A binder for this site must pair with greasy side chains while accommodating the charges scattered among them. The target is a stress-response A/B barrel domain-containing protein from Desulfovibrionaceae, and its helices and neighbouring strands present leucine, methionine and valine beside glutamate, lysine and arginine. The binder is a nanobody. All structures here, and all verdicts on whether a substitution helps, harms or preserves binding, come from computation rather than measurement.

Target sequence: MLKHIVWWTLKDEAEGATGAENGRKMLEMLRGLEGRIPSLRSIDVSMEFLGSTTEPCQIILLSTHDDAEGLKAYAEHPEHMKCVEFIKKIVASRKAIDFIV

Starting nanobody: QVQLVESVGGLVQPGDSLRLSCAASGPSFGAYAFAWFRQVPGKEREFVSHIDWLDKTYYADSVEGRFTISRDSAKRTVYLQMNTLAPEDTAAYYCAADLFGSYDYSNPEQYASWGQGTLVTVSS

Structure prediction before any mutation:
Amino acid sequence: MLKHIVWWTLKDEAEGATGAENGRKMLEMLRGLEGRIPSLRSIDVSMEFLGSTTEPCQIILLSTHDDAEGLKAYAEHPEHMKCVEFIKKIVASRKAIDFIV
Amino acid sequence: QVQLVESVGGLVQPGDSLRLSCAASGPSFGAYAFAWFRQVPGKEREFVSHIDWLDKTYYADSVEGRFTISRDSAKRTVYLQMNTLAPEDTAAYYCAADLFGSYDYSNPEQYASWGQGTLVTVSS
């Protein structure tokens, strides 16, 4: 099983909206992928962070996939690419960790 | 998966400029990072330039200030503008792609997709 963790920071303003407004839209779009992509086994997305967080982060995603092939199928899926097109316009940074359990 | 085809290279004189293009076919162009590598026969592939999926660019020291990587999402094409060419720039040039990219972007092993390569010759 492969776990995919991504976290982002947001531009202060983009696409005619604030980072907070854009983050909420991004959250809804990403959560909406659940059940629409066969290789996406589970997805959790949050903008709620505890004070123990040490990294700059405004939105985080945890997804699960069967393997690297499943992750690639998810990443290239048309529904995911709709999210990517918006995300590219509104994020300031992206970091990702992919690992096998 | 992405398929990559480089433009025809060429024979040029020292000081000349040349622009290479790399057509990328397949879904998800916007999710890929792209790179150019070059290879002289008998040597390992050498990193030239990288553009990540957010359009941040990186260059090998030997080409910084002379070469520019860019892309056009509407044309699904990656470019390498090579200015002030010198005989030491003579090589086969390859474009490469990696989904979202890696922090280790100068390592050819990070790239899953490769073009066939195109020869650039700068006369001595």

Residues are numbered sequentially along each chain, not by an antibody scheme. Every substitution is in the nanobody, and each mutant is made from and compared with the running best, initially the starting design.

Problem: Gly30 in CDR1 hydrogen-bonds through its backbone to target Lys88. What does Gly30→Trp do?

Solution: The mutant ranks worse, and glycine stays. The calculation cannot place this nanobody reliably, so there are no contacts to interpret, although a bulky indole may be hard to fit against the helix.

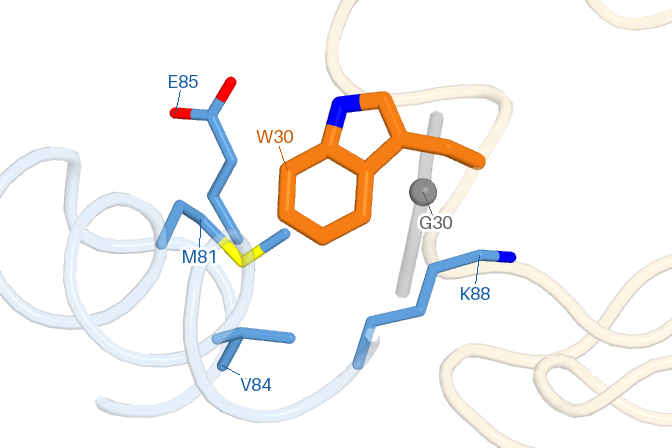
Gly30→Trp near target Met81, Val84, Glu85 and Lys88, with the old residue gray, the new one orange and target residues blue. Each close-up shows one of several predicted models, with close polar atoms joined by dashes; the description keeps to bonds found in a majority of the models.

Problem: Trp53 in CDR2 lies against target Val84, Lys88 and Arg94, and its backbone hydrogen-bonds to Lys88. How does Trp53→Leu fare?

Solution: It is predicted to bind far better and becomes the running best. Leu53 touches only Arg94, but the binder's Leu54 gains target Ser93, and its Phe100 trades Arg94 for target His4 and Leu71. The smaller side chain probably lets the surrounding loops settle more favorably.

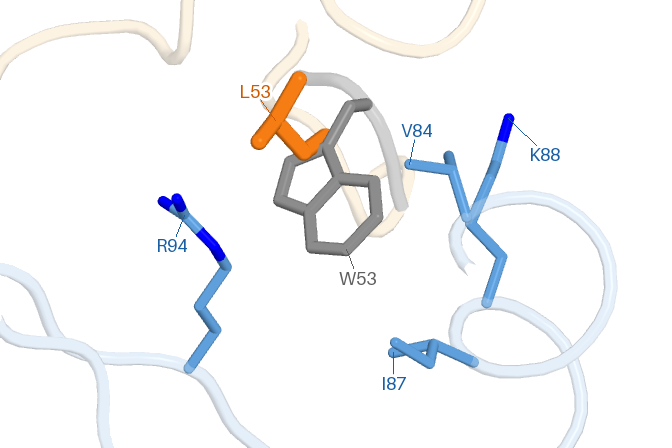
Trp53→Leu with target Val84, Ile87, Lys88 and Arg94.

Problem: Ser28 in CDR1 now rests against target Glu76 and Met81. What follows from Ser28→Tyr?

Solution: The calculation strongly disfavors it. Tyr28 keeps only Met81, and the binder's Tyr32 loses its hydrogen bond to Glu76. Leu53 also leaves target Arg94, while Phe100 returns there from target Leu71. The large ring seems to displace contacts well beyond its own position.

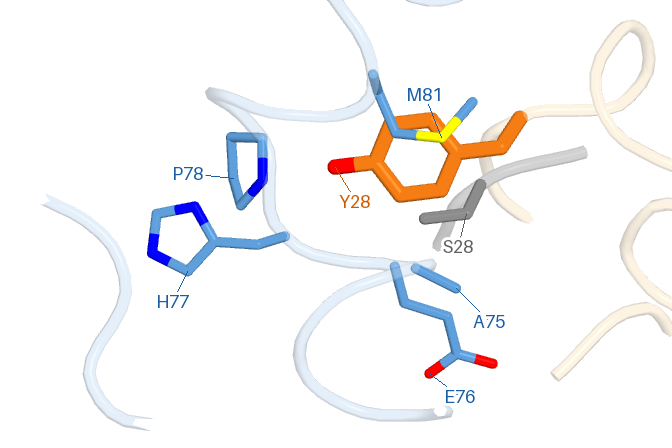
Ser28→Tyr with target Ala75, Glu76, His77, Pro78 and Met81.

Problem: Leu99 in CDR3 contacts Lys72 and Ala75 on a target helix. What is the effect of Leu99→Trp?

Solution: It is expected to reduce affinity sharply, so leucine remains. No dependable model of the complex emerges. Tryptophan is also hydrophobic, but its rigid double ring may need more room than this surface offers.

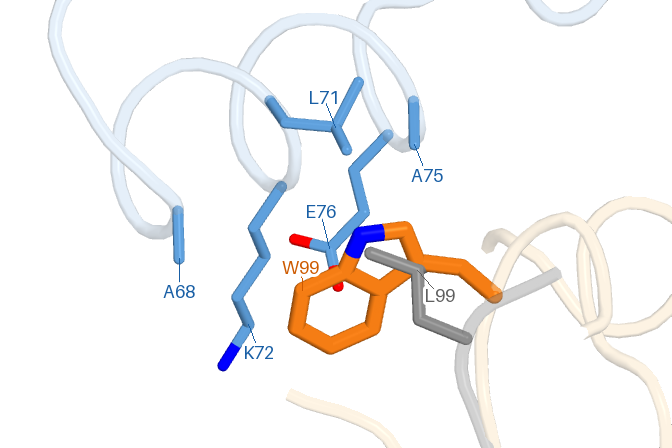
Leu99→Trp beside target Leu71, Lys72, Ala75 and Glu76.

Problem: Phe100 in CDR3 sits among target His4, Leu71, Ala75 and His80. How does Phe100→His compare?

Solution: This mutant ranks far worse, and its position on the target is uncertain. Histidine keeps a flat ring but adds polar nitrogens, which may be costly to bury without hydrogen-bond partners.

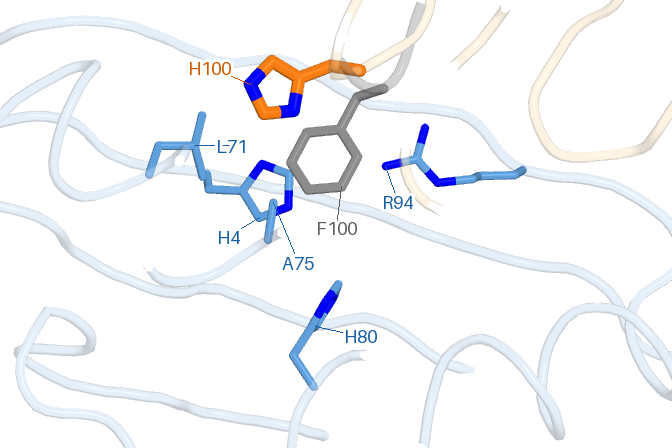
Phe100→His laid onto the earlier design's pose, with target His4, Leu71, Ala75, His80 and Arg94.

Problem: With Phe100 still touching those four target residues, what happens with Phe100→Tyr?

Solution: It is predicted to bind far worse and is dropped. Again the calculation settles on no trustworthy arrangement. The only addition is a hydroxyl, suggesting that the tip of the ring lacks either space or a polar partner.

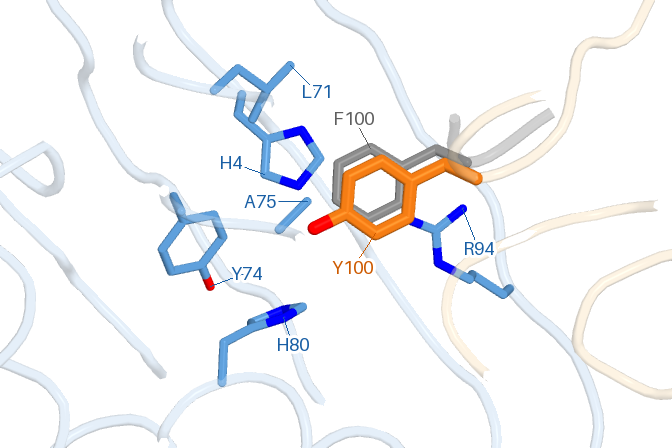
Phe100→Tyr among target His4, Leu71, Tyr74, Ala75, His80 and Arg94.

Problem: In the running best, Gly30 only grazes target Met81, Val84 and Lys88. What does Gly30→Asp bring?

Solution: The substitution is expected to enhance affinity and is carried forward. Asp30 lies against Lys88 and forms a salt bridge with it, while the binder's framework Arg71 is no longer near that like-charged lysine. These gains apparently outweigh placing the new carboxylate close to target Glu85.

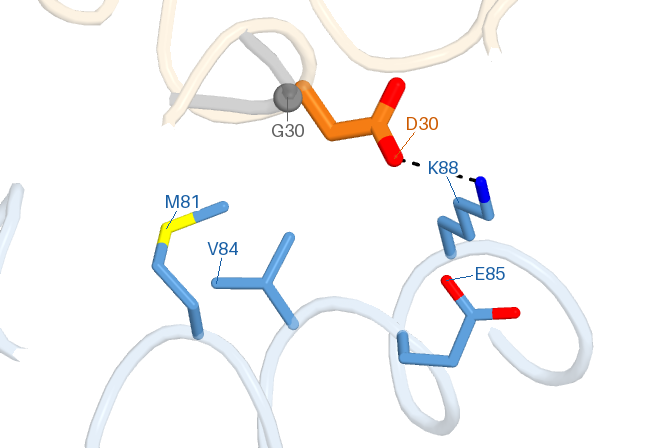
Gly30→Asp with target Met81, Val84, Glu85 and Lys88.

Problem: Ala31 in CDR1 touches target Met81. Where does Ala31→Val rank?

Solution: It ranks better and becomes the running best. Val31 reaches both Met81 and target Val84, though Ser28 loses Met81 and Phe100 loses target His80. The two extra methyl groups plausibly cover this hydrophobic patch more fully.

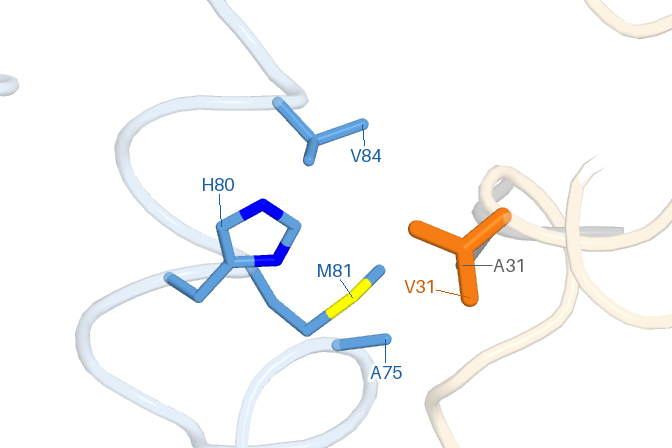
Ala31→Val with target Ala75, His80, Met81 and Val84.

Problem: Phe100 now contacts target His4, Leu71 and Ala75. What comes of Phe100→Glu?

Solution: It is heavily disfavored by the calculation. Glu100 forms a salt bridge with target Arg94, but approaches the negative charge of target Asp98 and gives up the ring's packing. The ion pair seems a poor exchange for buried nonpolar surface.

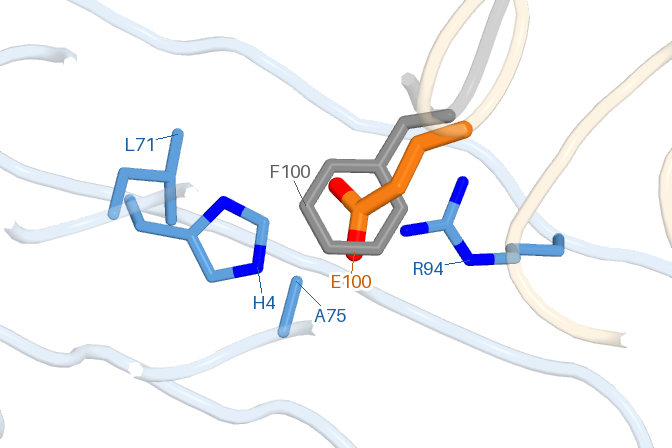
Phe100→Glu with target His4, Leu71, Ala75 and Arg94.

Problem: Ser28 now rests on target Glu76 alone. How does Ser28→Lys affect the design?

Solution: The mutant is predicted to bind worse, so serine stays. Lys28 touches Glu76 without forming a salt bridge. The contacts do not explain the decline, but they show that neighbouring opposite charges need not pair.

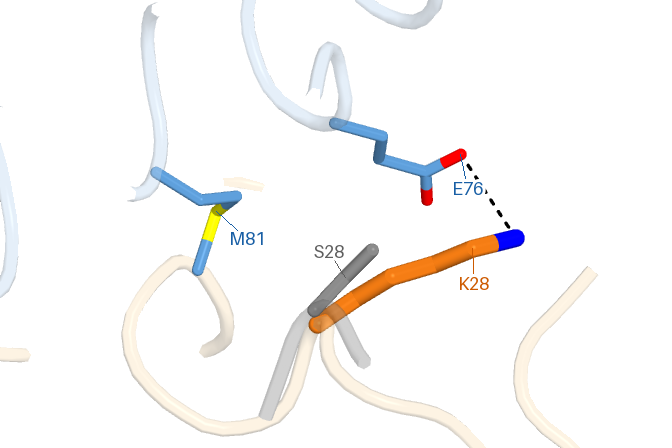
Ser28→Lys beside target Glu76 and Met81.

Problem: Tyr32 in CDR1 lies against target Glu76 and hydrogen-bonds to it. What results from Tyr32→Ser?

Solution: It ranks far worse. Ser32 makes no lasting contact, presumably being too short. The binder's Pro27 and Val31 pick up target Glu76 and Ala75 respectively, while Asp30 exchanges its packing and salt bridge with target Lys88 for a backbone hydrogen bond. Tyrosine may therefore help position the whole loop.

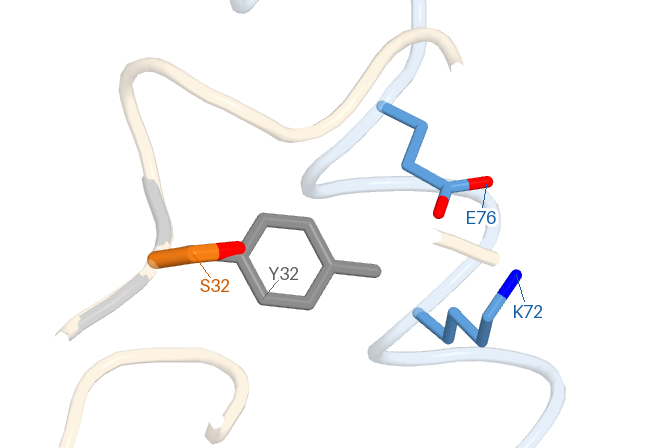
Tyr32→Ser with target Lys72 and Glu76.

Problem: The ring of Phe100 meets target His4, Leu71 and Ala75. What does the calculation make of Phe100→Leu?

Solution: The two designs rank about the same, and the running best keeps phenylalanine. Leu100 holds Leu71 and Ala75 but loses His4, while the binder's Leu99 gains target Glu76. A nonpolar side chain that fits appears to matter more here than aromaticity.

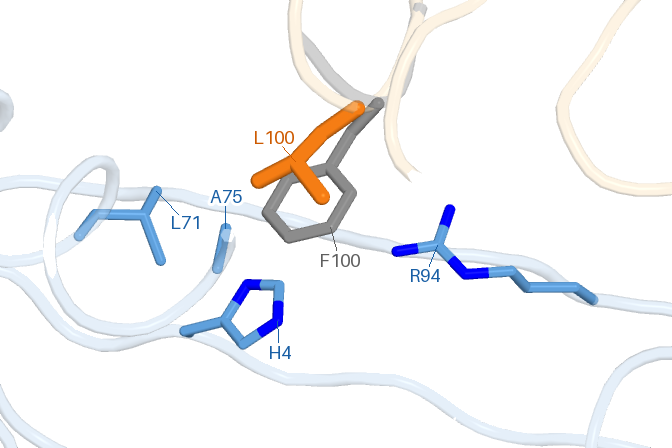
Phe100→Leu with target His4, Leu71, Ala75 and Arg94.

Problem: Ser28 has target Glu76 as its only partner. How does Ser28→Leu turn out?

Solution: It is expected to reduce affinity greatly. Leu28 keeps Glu76 and adds target Met81, so the contacts alone do not account for the result. Since tyrosine and lysine also rank below serine, this position may need a small residue.

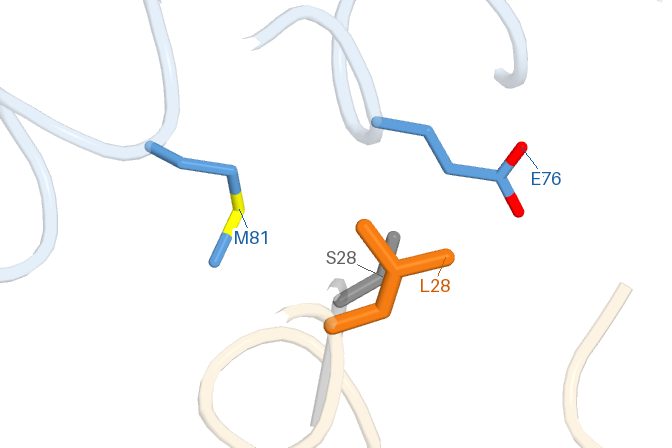
Ser28→Leu beside target Glu76 and Met81.

Problem: Asp30 touches target Lys88, forms a salt bridge with it and lies near target Glu85. What does Asp30→Ser change?

Solution: The mutant ranks worse, and aspartate is retained. Ser30 hydrogen-bonds to Glu85 and, through its backbone, to Lys88, but the salt bridge is gone and the binder's Arg71 is again near that lysine. This supports the inference that negative charge is what helps at position 30.

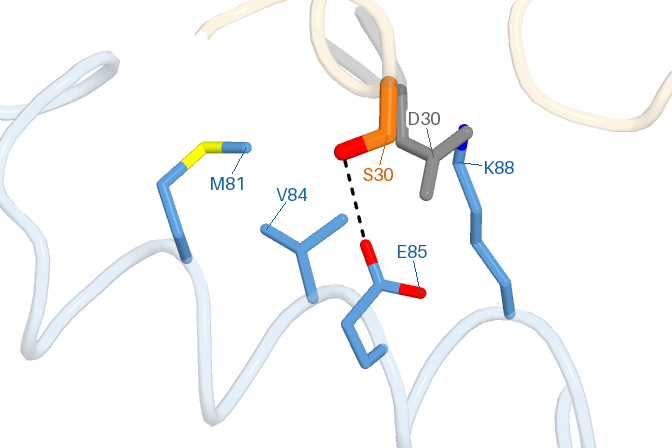
Asp30→Ser with target Met81, Val84, Glu85 and Lys88.

Problem: Leu99 leans on target Lys72 and Ala75. What is the verdict on Leu99→Phe?

Solution: The calculation disfavors it. Phe99 keeps both contacts and adds target Leu71, which leaves the loss unexplained. Taken with the tryptophan mutant, it suggests that a branched aliphatic chain suits this helix face better than a ring.

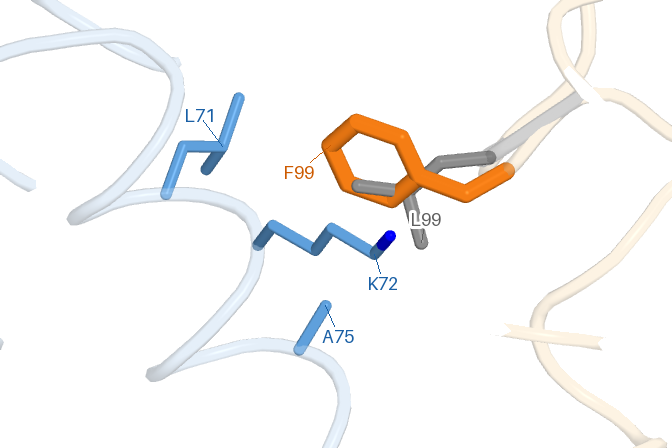
Leu99→Phe with target Leu71, Lys72 and Ala75.

Problem: Tyr32 offers target Glu76 both packing and a hydrogen bond. How does Tyr32→Leu perform?

Solution: It is predicted to bind worse. Leu32 finds no steady partner. The binder's Asp30 stops packing against target Lys88 and its Arg71 comes near that lysine, although the backbones of Asp30 and Leu53 gain hydrogen bonds to it. Hydrophobic bulk apparently cannot replace tyrosine's reach and hydroxyl.

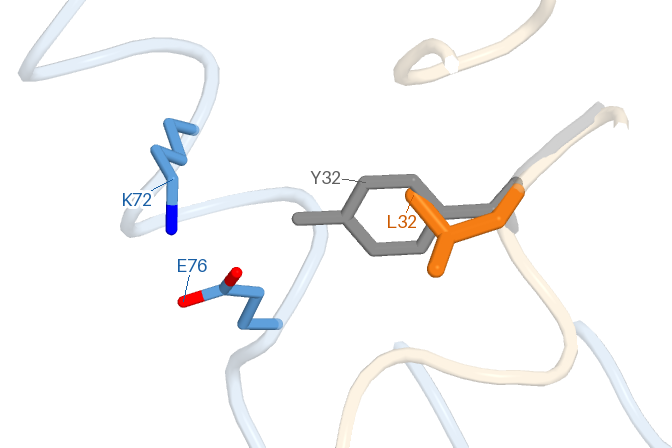
Tyr32→Leu with target Lys72 and Glu76.

Problem: Phe100 remains against target His4, Leu71 and Ala75. Where does Phe100→Asn leave the design?

Solution: It ranks worse and is set aside. Asn100 only brushes those residues and target Arg94. A short, polar amide probably fills little of the space that the ring occupies.

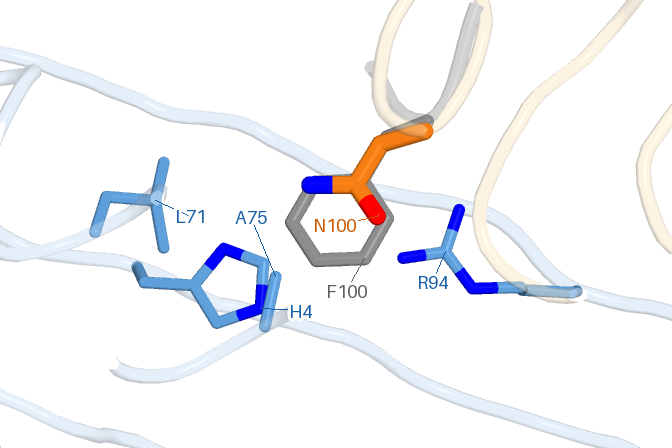
Phe100→Asn with target His4, Leu71, Ala75 and Arg94.

Problem: Starting from the same three contacts of Phe100, what does Phe100→Asp do?

Solution: The mutant is predicted to bind far worse. Asp100 makes a salt bridge and a backbone hydrogen bond with target Arg94, but sits near target Asp98. Target Lys88 gains hydrogen bonds to the binder's backbone at Asp30 and Leu53, along with the like-charged Arg71 as a neighbour. As with glutamate, new polar contacts seem unable to repay the lost packing.

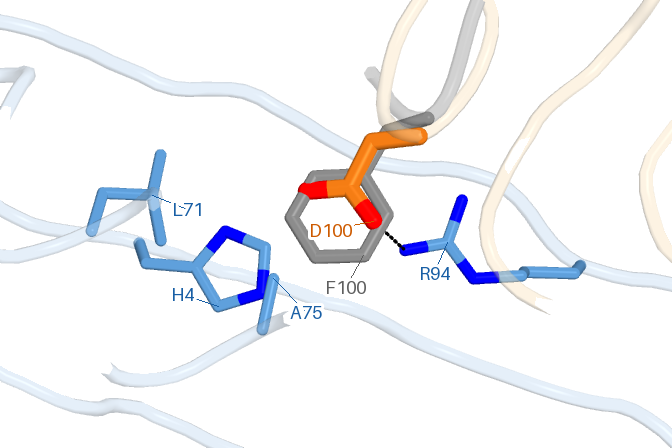
Phe100→Asp with target His4, Leu71, Ala75 and Arg94.

Problem: Pro27 in CDR1 makes only glancing contact with target Met81. What follows from Pro27→Leu?

Solution: Predicted binding is essentially unchanged, and proline stays. Leu27 has no persistent contact with the target, so this position probably lies outside the working interface.

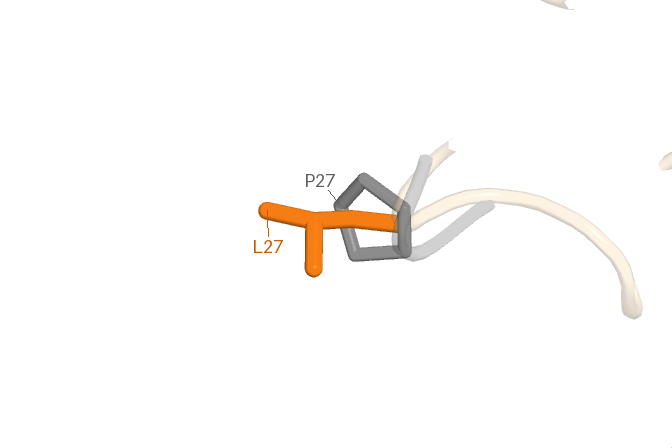
Pro27→Leu, with no target residue close enough to be drawn.

The best design overall is Gly30→Asp + Ala31→Val + Trp53→Leu. It is predicted to bind far better than the starting nanobody, and its interface is modelled with confidence.

Final nanobody: QVQLVESVGGLVQPGDSLRLSCAASGPSFDVYAFAWFRQVPGKEREFVSHIDLLDKTYYADSVEGRFTISRDSAKRTVYLQMNTLAPEDTAAYYCAADLFGSYDYSNPEQYASWGQGTLVTVSS

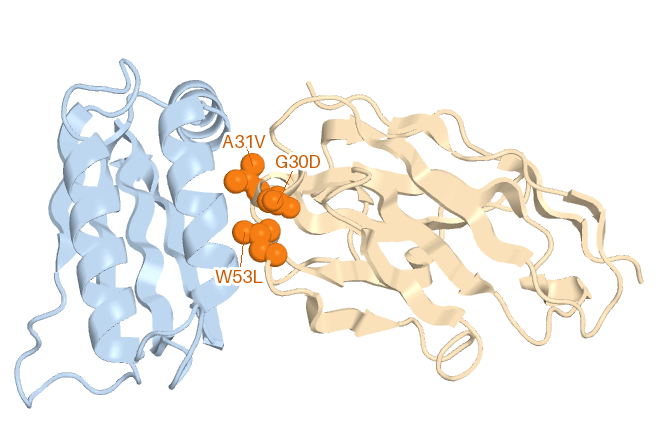
The whole final complex, with the target pale blue, the binder pale orange and the side chains that differ from the start as orange spheres.

The predictions favor a binder with a nonpolar CDR3 anchor. Phenylalanine at position 100 covers target His4, Leu71 and Ala75, and leucine does about as well, while Leu99 lies on target Lys72 and Ala75. In CDR2, leucine is much preferred to tryptophan at position 53, where it joins Leu54 against target Arg94. In CDR1, the favored side chains are a small serine at 28, an aspartate at 30 to pair with target Lys88, a valine at 31 for target Met81 and Val84, and a tyrosine at 32 to hydrogen-bond with target Glu76.

The calculations argue against polar or charged groups at binder position 100, even when they make a salt bridge, and against aromatic rings at 99, larger residues at 28, tryptophan at 30 and shorter side chains at 32. On this surface, they favor side chains that match the local shape and charge over those that simply touch more of the target.